# Tuning a helical minibinder against a DUF1090 protein

The target is a DUF1090 domain-containing protein from Jeongeupia sp. HS-3. Its binding site is almost entirely helical, mixing charged side chains with small and hydrophobic ones, and runs out to the C-terminus.

Target sequence: MKSRVALMSLSGFLIVGMANAAGEVCTAKISDIENQIRQAREQHNDNRVQGLETALQQTRANCSEAGEQAKLEQRRADANAEVAEAQRDVSKAQRTLDQAKSEGRSAKKIADRQQKLDKAQRKLSERKAELKALGSM

The starting binder has 67 residues and meets the site with two helices: SAKREQLVEAFLARFEIDLRIEYRRLRERARANGDDSSFNADTYRRLFRFLARISARQLRRALEALD

Predicted complex (target, then binder):
């Protein structure tokens, strides 16, 4: 009778073990903000103290392991989106260069388009390196 | 204004914390894997640049919403 309900509840309890790990991250964030408040008060920086107290209140109210994991996943998604945008920029710069060549534009025009392509390729390389810096899952 | 200044300070505090948390996570992962390619000075600099760019975008949107 209660075993059907208990199975759903036990599945929830297994997930609770993961919530214990979340407490360590959130505790570290709260401690760091509290340290920054002490330093800002010693420096008499009232605007920074008020900003830090807002951050502390929001962290105490909203920090959770699931939320922190979602932030990490969102950062990786954002980095992937920036790589995709940089890839599109390279493709556009390549088309513009190819078009200038096929139209017989001046050597100066072609060189300008080549420089834009080179810059887009460097940006793409940097966005890929930033994605890699966030680590693989 | 005081509201804008408080908003900026809150974002700076969150950015600094996020950077420390991510740096620690990457260092711990590199130690566990024994893989130097996942952690070095360039890795930190690129993490900083990415997080700073995201934080600046978010701050700009938040400031625009005040008005």
């Amino acid at each position: 009778m209660k075993s059907r309900v208990a199975l759903m509840s036990l599945s929830g309890f297994l997930i609770v073990g993961m919530a214990n790990a979340a407490g360590e991250v959130c505790t570290a964030k709260i401690s760091d903000i509290e340290n920054q408040i002490r330093q800002a008060r010693e420096q008499h920086n009232d605007n920074r103290v008020q900003g830090l107290e807002t951050a502390l209140q929001q962290t105490r109210a909203n920090c959770s392991e699931a939320g922190e994991q979602a932030k990490l996943e969102q950062r990786r998604a954002d980095a992937n989106a920036e790589v995709a945008e940089a890839q599109r920029d390279v493709s556009k710069a390549q088309r513009t260069l190819d078009q200038a060549k096929s139209e017989g534009r001046s050597a100066k025009k072609i060189a300008d388009r080549q420089q834009k392509l080179d810059k887009a390729q460097r940006k793409l390389s940097e966005r890929k390196a930033e994605l890699k810096a966030l680590g693989s899952m | 204004s005081a509201k804008r200044e408080q908003l900026v300070e809150a974002f700076l505090a969150r950015f600094e914390i996020d950077l420390r948390i991510e740096y620690r996570r990457l260092r711990e992962r590199a130690r566990a894997n024994g893989d130097d390619s996942s952690f070095n000075a360039d890795t930190y600099r690129r993490l900083f640049r990415f997080l700073a760019r995201i934080s600046a975008r978010q701050l700009r949107r938040a400031l625009e919403a005040l008005d």

Nothing here is measured in a lab; both the structures and the outcomes are computed predictions. Each mutant is built on the incumbent, the best design so far, and compared with it. Edited residues always belong to the binder, and the partners they contact belong to the target.

## The two helices and the target's C-terminal end

The first mutant combines R14H on helix 1 with L47V and I54Q on helix 2. The old contacts are marginal: Arg14 with Gln58, Leu47 with Ala133 and Leu134, and Ile54 with Asp78 and Glu82. It is a better predicted binder and becomes the incumbent. His14 rests on Ala55 and hydrogen bonds to Gln58, Val47 settles against Ala133 and Leu134, and Gln54 hydrogen bonds to Glu82. Each firms up a loose contact, so any could contribute.

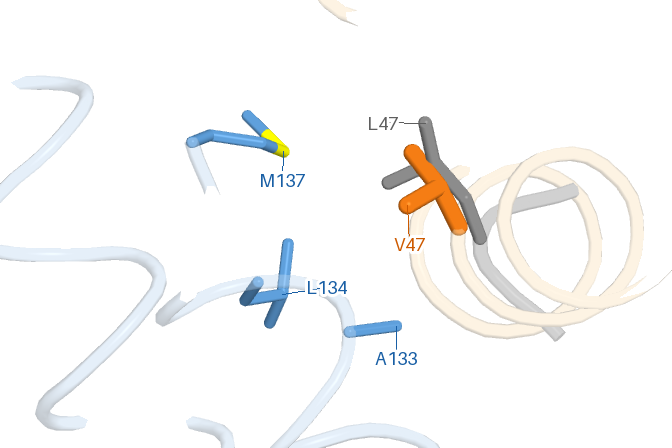
L47V beside target Ala133, Leu134 and Met137, with the old side chain gray, the new one orange and target residues blue. Only one of the repeated predictions is pictured each time, with dashes for its possible hydrogen bonds; the text counts only contacts that most of the models share.

H14T and F50I replace the new histidine, on Ala55 and Gln58, and a phenylalanine lying against Arg75, Asp78, Ala79 and Leu134. The pair is predicted to be strongly deleterious. Thr14 only grazes Ala55, Ile50 reaches just Glu130 and Leu134, and binder Gln54 loses its hydrogen bond. These shorter, branched side chains probably cover less surface than the rings did.

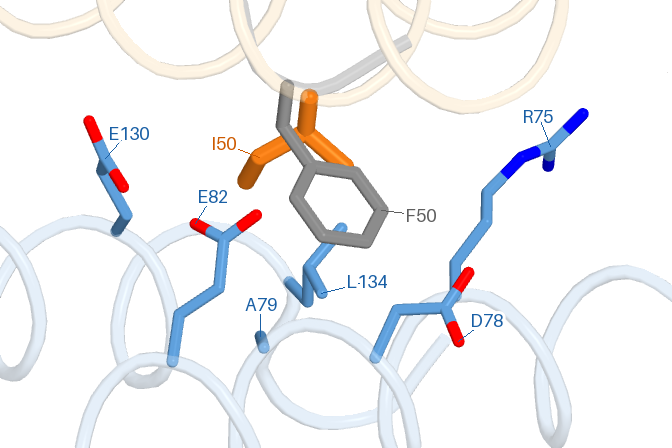
F50I with target Arg75, Asp78, Ala79, Glu82, Glu130 and Leu134.

Next come R29Y and Q54H. Arg29 lies against Ser136 and hydrogen bonds to its backbone, while Gln54 bonds to Glu82. The result is a poorer predicted binder. His54 keeps the Glu82 bond and adds contact with Asp78, but Tyr29 merely leans on Met137. The lost backbone bond is the likelier cost.

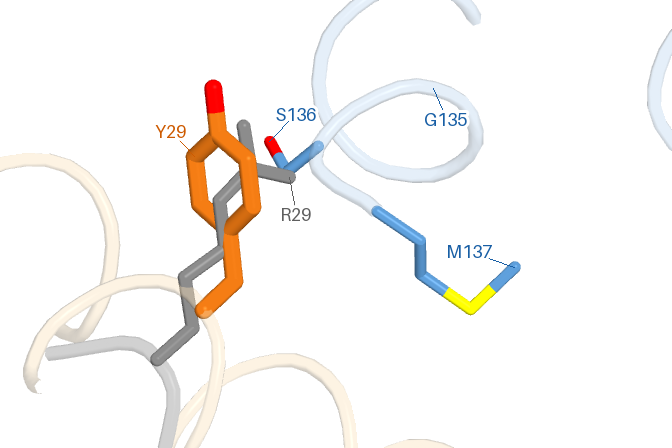
R29Y near target Gly135, Ser136 and Met137.

H14I, E22R and R46K alter the histidine on Ala55 and Gln58, a glutamate that pairs with Arg75 and touches Met137, and an arginine on Ala129 and Glu130. This mutant is a much poorer predicted binder. Lys46 keeps its neighbors and adds Ala133, but Ile14 has no lasting contact, and Arg22 puts a positive charge beside Arg75. Either that repulsion or the missing histidine could explain the drop.

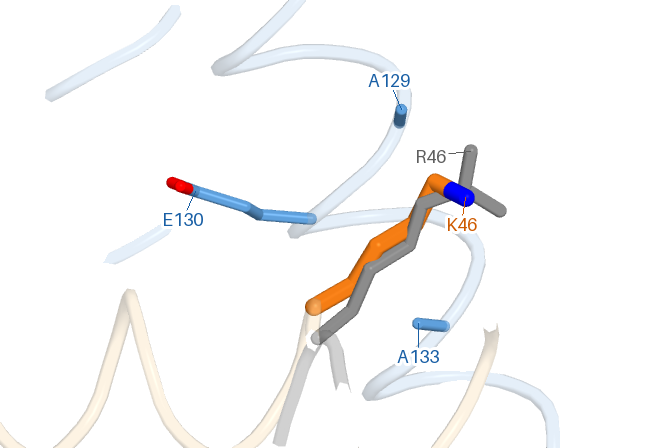
R46K with target Ala129, Glu130 and Ala133.

R20K arrives with F50R and R53E. Arg20 pairs with Asp32, Phe50 covers the patch between Arg75 and Leu134, and Arg53 bridges Glu82 and Glu130 while lying against Arg127. The set is predicted to be highly deleterious. The binder shifts position, and although Lys20 still pairs with Asp32, Arg50 hardly reaches Glu130 and Glu53 finds no steady partner. Removing the ring and reversing a charge between two glutamates plausibly unseats helix 2.

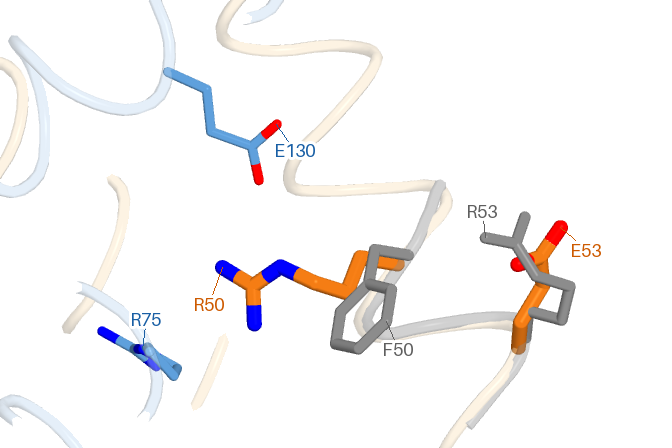
F50R and R53E near target Arg75 and Glu130, with the old binder laid onto the new pose.

## Helix 1 and the edges of the interface

I21H and E22A change an isoleucine resting on Lys29 and the glutamate that contacts Arg75 and Met137. Together they are predicted to be beneficial, and both are carried forward. His21 lies on Val25, and Ala22 stays against Met137. Binder Arg25 leaves Leu72 for Met137, hydrogen bonding to its backbone, and binder Arg24 pairs with Asp32. A closer fit around the target's terminus may outweigh the lost Arg75 salt bridge.

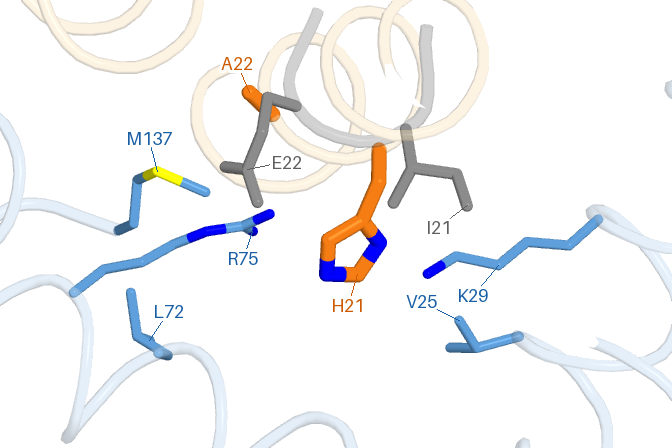
I21H and E22A with target Val25, Lys29, Leu72, Arg75 and Met137.

E5Q modifies a glutamate that touches and hydrogen bonds to Asn47, while L19A shortens a leucine with no regular target partner. This is a poorer predicted binder. Gln5 touches Asn47 without the bond, and Ala19 makes no steady contact. Binder Glu9, His21 and Ala22 lose their contacts with Arg48, Val25 and Met137, respectively, though Asp18 gains a salt bridge to Lys71. Leu19 might support the binder's own fold, but the contacts don't settle the cause.

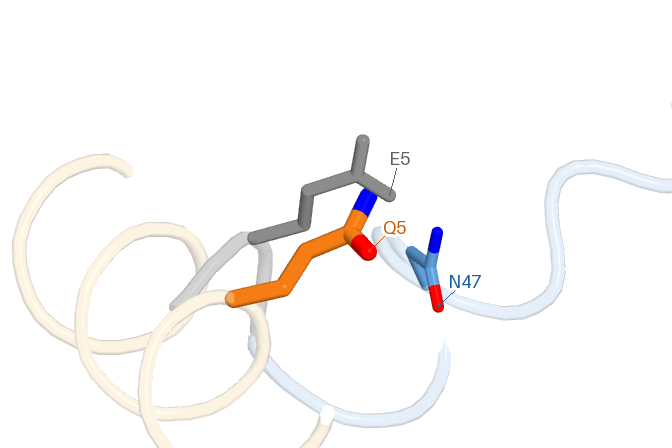
E5Q beside target Asn47.

With A10M and T43S, the old residues sit on Gly51 and Ala133, respectively. The predicted effect is neutral, and the incumbent stays. Met10 spreads over Gly51, Thr54 and Ala55, whereas Ser43 nearly loses Ala133. A gain and a loss may cancel, or neither may matter much.

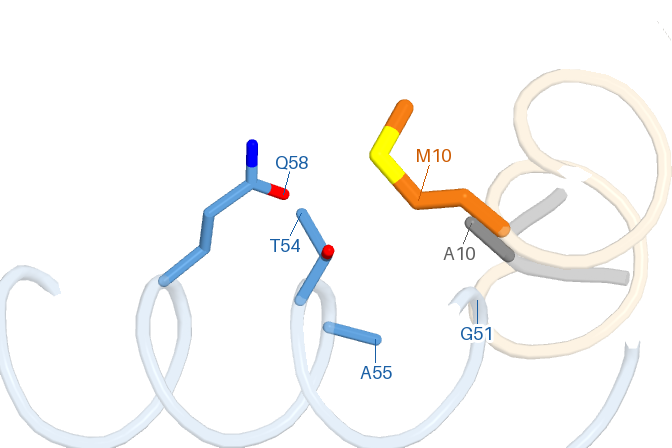
A10M with target Gly51, Thr54, Ala55 and Gln58.

E5Q returns alongside E16W, changing the glutamates that hydrogen bond to Asn47 and pair with Arg48. Predicted binding is about the same, so neither is kept. Gln5 preserves the hydrogen bond this time, while Trp16 has no stable contact. The salt bridge from position 16 looks dispensable, perhaps because binder Glu9 also pairs with Arg48.

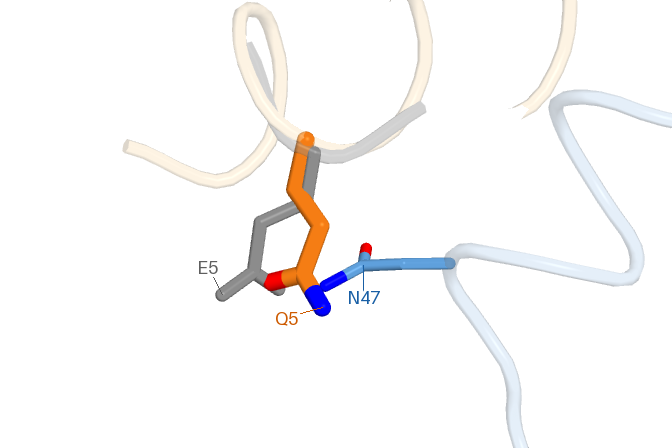
E5Q next to target Asn47.

L26W, R29T and L51Y follow. Leu26 and Arg29 both lie against Ser136 and Met137, with Arg29 bonding to their backbone, and Leu51 touches Arg75. The combination is predicted to be deleterious. Tyr51 adds Leu134, but Trp26 retains only Met137, Thr29 disengages, and binder Arg25 lets go of Met137. As with R29Y, losing backbone bonds to the target's tail is a plausible reason.

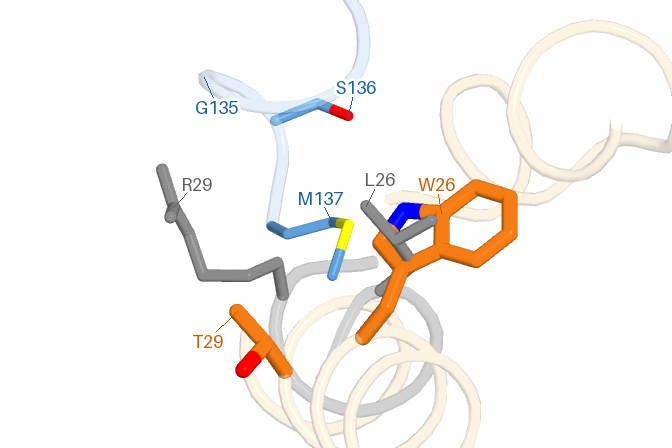
L26W and R29T near target Gly135, Ser136 and Met137.

Another mutant joins E5Q and A10M with N40V and R46A. Glu5 bonds to Asn47, Ala10 touches Gly51, Asn40 has no steady partner, and Arg46 lies on Ala129 and Glu130. It is a better predicted binder and takes over as incumbent. Gln5 still touches Asn47, Met10 covers Gly51 and Thr54, Val40 stays clear of the target, and Ala46 touches Glu130. Binder Asp18 gains a salt bridge to Lys71 and Gln54 a hydrogen bond to Arg75, while Arg24 loses Asp32. Better seating is possible, but no single edit can be credited.

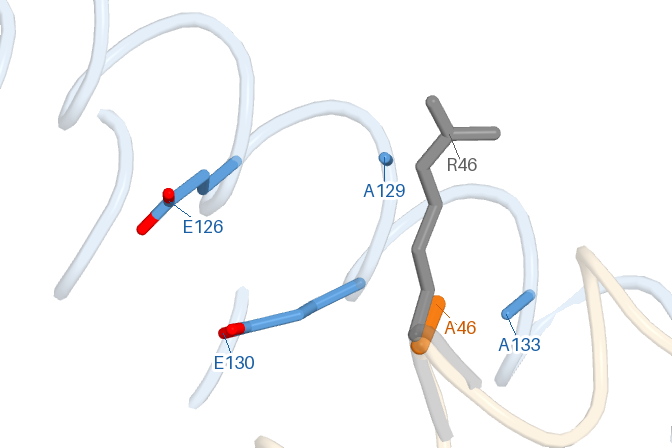
R46A with target Glu126, Ala129, Glu130 and Ala133.

## The charged contacts along both helices

A13G, A46E, Q54M and R57Q are made together. Ala13 rests on Leu52 and Ala46 on Glu130, Gln54 hydrogen bonds to Arg75 and Asp78, and Arg57 pairs with Glu82. The mutant is a far poorer predicted binder. It cannot be placed reliably on the target, so its contacts are unknown. Glycine could weaken helix 1, Glu46 could repel Glu130, and the other edits remove polar partners for a charged patch.

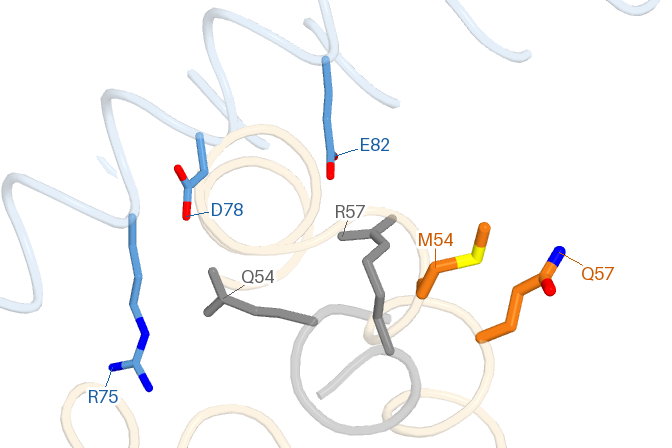
Q54M and R57Q near target Arg75, Asp78 and Glu82, with the mutant laid onto the earlier design's pose.

E16Y, A22R and R53L replace the glutamate paired with Arg48, the alanine on Met137, and the arginine bridging Glu82 and Glu130. They are predicted to be strongly deleterious. Neither Tyr16 nor Leu53 holds a contact, and Arg22 touches Leu72 and Met137 but again sits near Arg75. Since tryptophan was tolerated at 16, the repulsion at 22 and the lost bridges at 53 are the stronger suspects.

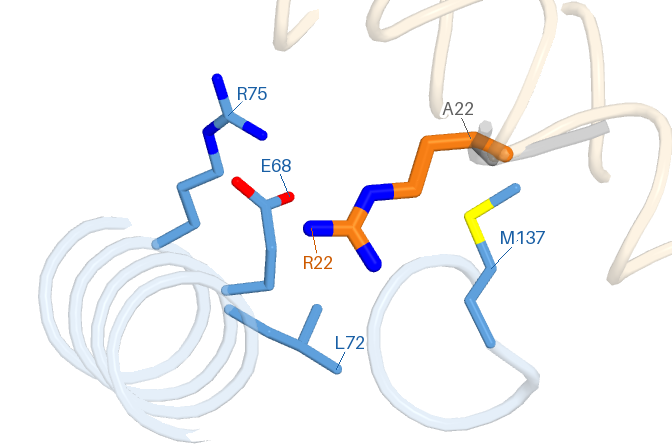
A22R with target Glu68, Leu72, Arg75 and Met137.

E16L takes away the glutamate paired with Arg48, and E28A one that has no consistent target contact. The pair is predicted to be neutral and is not adopted. Neither new side chain engages the target, further suggesting that the salt bridge from position 16 is optional.

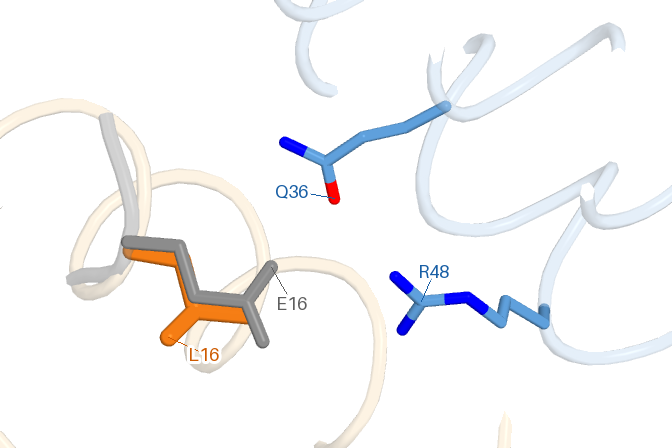
E16L near target Gln36 and Arg48.

E9Y accompanies F50H, R53W and Q54D. Glu9 pairs with Arg48, Phe50 contacts Arg75, Asp78, Ala79, Glu130 and Leu134, Arg53 bridges Glu82 and Glu130, and Gln54 bonds to Arg75 and Asp78. The outcome is a much poorer predicted binder. Tyr9 bonds to Asn45 and touches Asn47 and Arg48, but His50 keeps only Arg75 and Leu134, and Trp53 and Asp54 make no steady contacts. Stripping so much from helix 2 probably dominates.

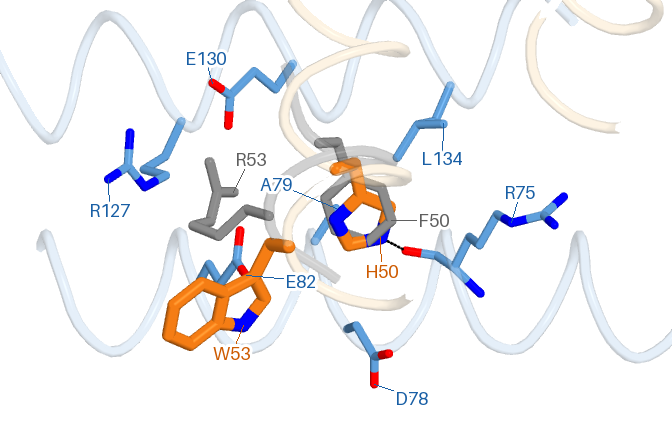
F50H and R53W with target Arg75, Asp78, Ala79, Glu82, Arg127, Glu130 and Leu134.

R24N and R49V remove arginines that brush Ala28 and rest on Glu130, respectively. Predicted binding hardly changes, and the incumbent stands. Asn24 has no regular partner, and Val49 only skims Glu130. Neither arginine forms a salt bridge in the incumbent, which may be why they can be spared.

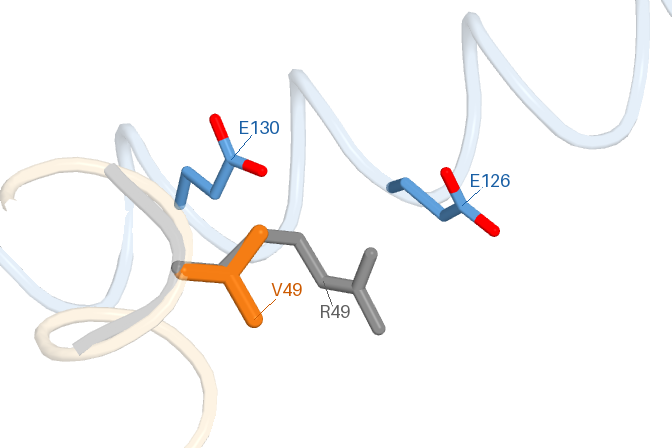
R49V near target Glu126 and Glu130.

In R20E with R29K, the old Arg20 is only loosely near Asp32 and Gln36, while Arg29 touches Ser136 and bonds to its backbone. This mutant is predicted to be neutral and is set aside. Glu20 sits near the like-charged Asp32, but binder Arg24 now pairs with that aspartate, perhaps compensating. Lys29 bonds to the backbone of Met137, apparently doing the job that tyrosine and threonine did not.

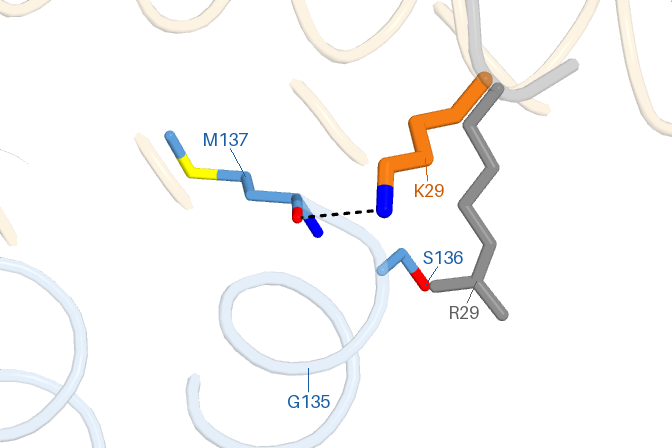
R29K with target Gly135, Ser136 and Met137.

D18F, L26V, R53E and R57L span both helices. Asp18 pairs with Lys29, Lys71 and Arg75 despite nearby Glu68, Leu26 lies on Ser136 and Met137, Arg53 bridges Glu82 and Glu130, and Arg57 pairs with Glu82. The set is predicted to be severely deleterious. No trustworthy binding arrangement emerges, so new contacts can't be assigned. Losing charge pairing on both helices at once is a reasonable explanation.

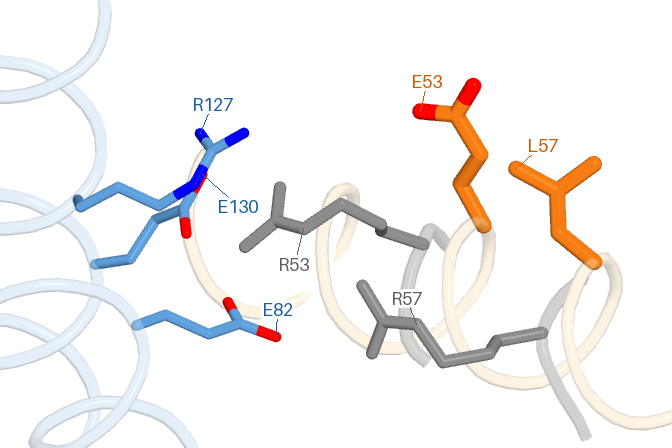
R53E and R57L near target Glu82, Arg127 and Glu130, with the mutant laid onto the earlier design's pose.

## What the whole site wants

The best design carries E5Q, A10M, R14H, I21H, E22A, N40V, R46A, L47V and I54Q. It is a far better predicted binder than the start, and its interface is modelled with confidence.

Its sequence: SAKRQQLVEMFLAHFEIDLRHAYRRLRERARANGDDSSFVADTYRAVFRFLARQSARQLRRALEALD

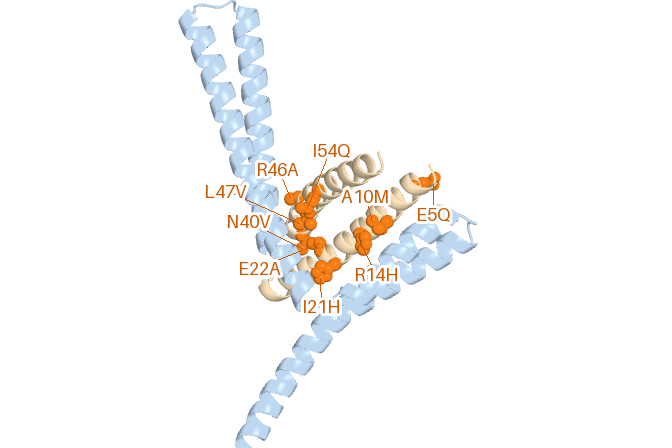
The final complex, with the target pale blue, the binder pale orange and the side chains that differ from the start as orange spheres.

On binder helix 2, the predictions favor Phe50 across the target patch from Arg75 to Leu134, and Arg53 between target Glu82 and Glu130. Every mutant replacing either is a far poorer predicted binder, though each also carries other edits. The favored design surrounds them with hydrogen-bonding Gln54, positively charged Arg57, and compact Ala46 and Val47.

On binder helix 1, they favor His14 against target Ala55 and Gln58, His21 on target Val25, and a small residue at 22. Position 29 appears to need a long, basic side chain that reaches the target's C-terminal backbone, which binder Arg25 also holds. Binder Asp18 suits the basic cluster of target Lys29, Lys71 and Arg75, although its own contribution is never isolated.

Binder positions 16, 20, 24, 28 and 49 look tolerant. The predictions argue against arginine at 22 beside target Arg75, acidic or hydrophobic replacements at 53, and trading away the rings at 14 and 50. Since all these edits come in groups, the position-by-position advice remains an inference.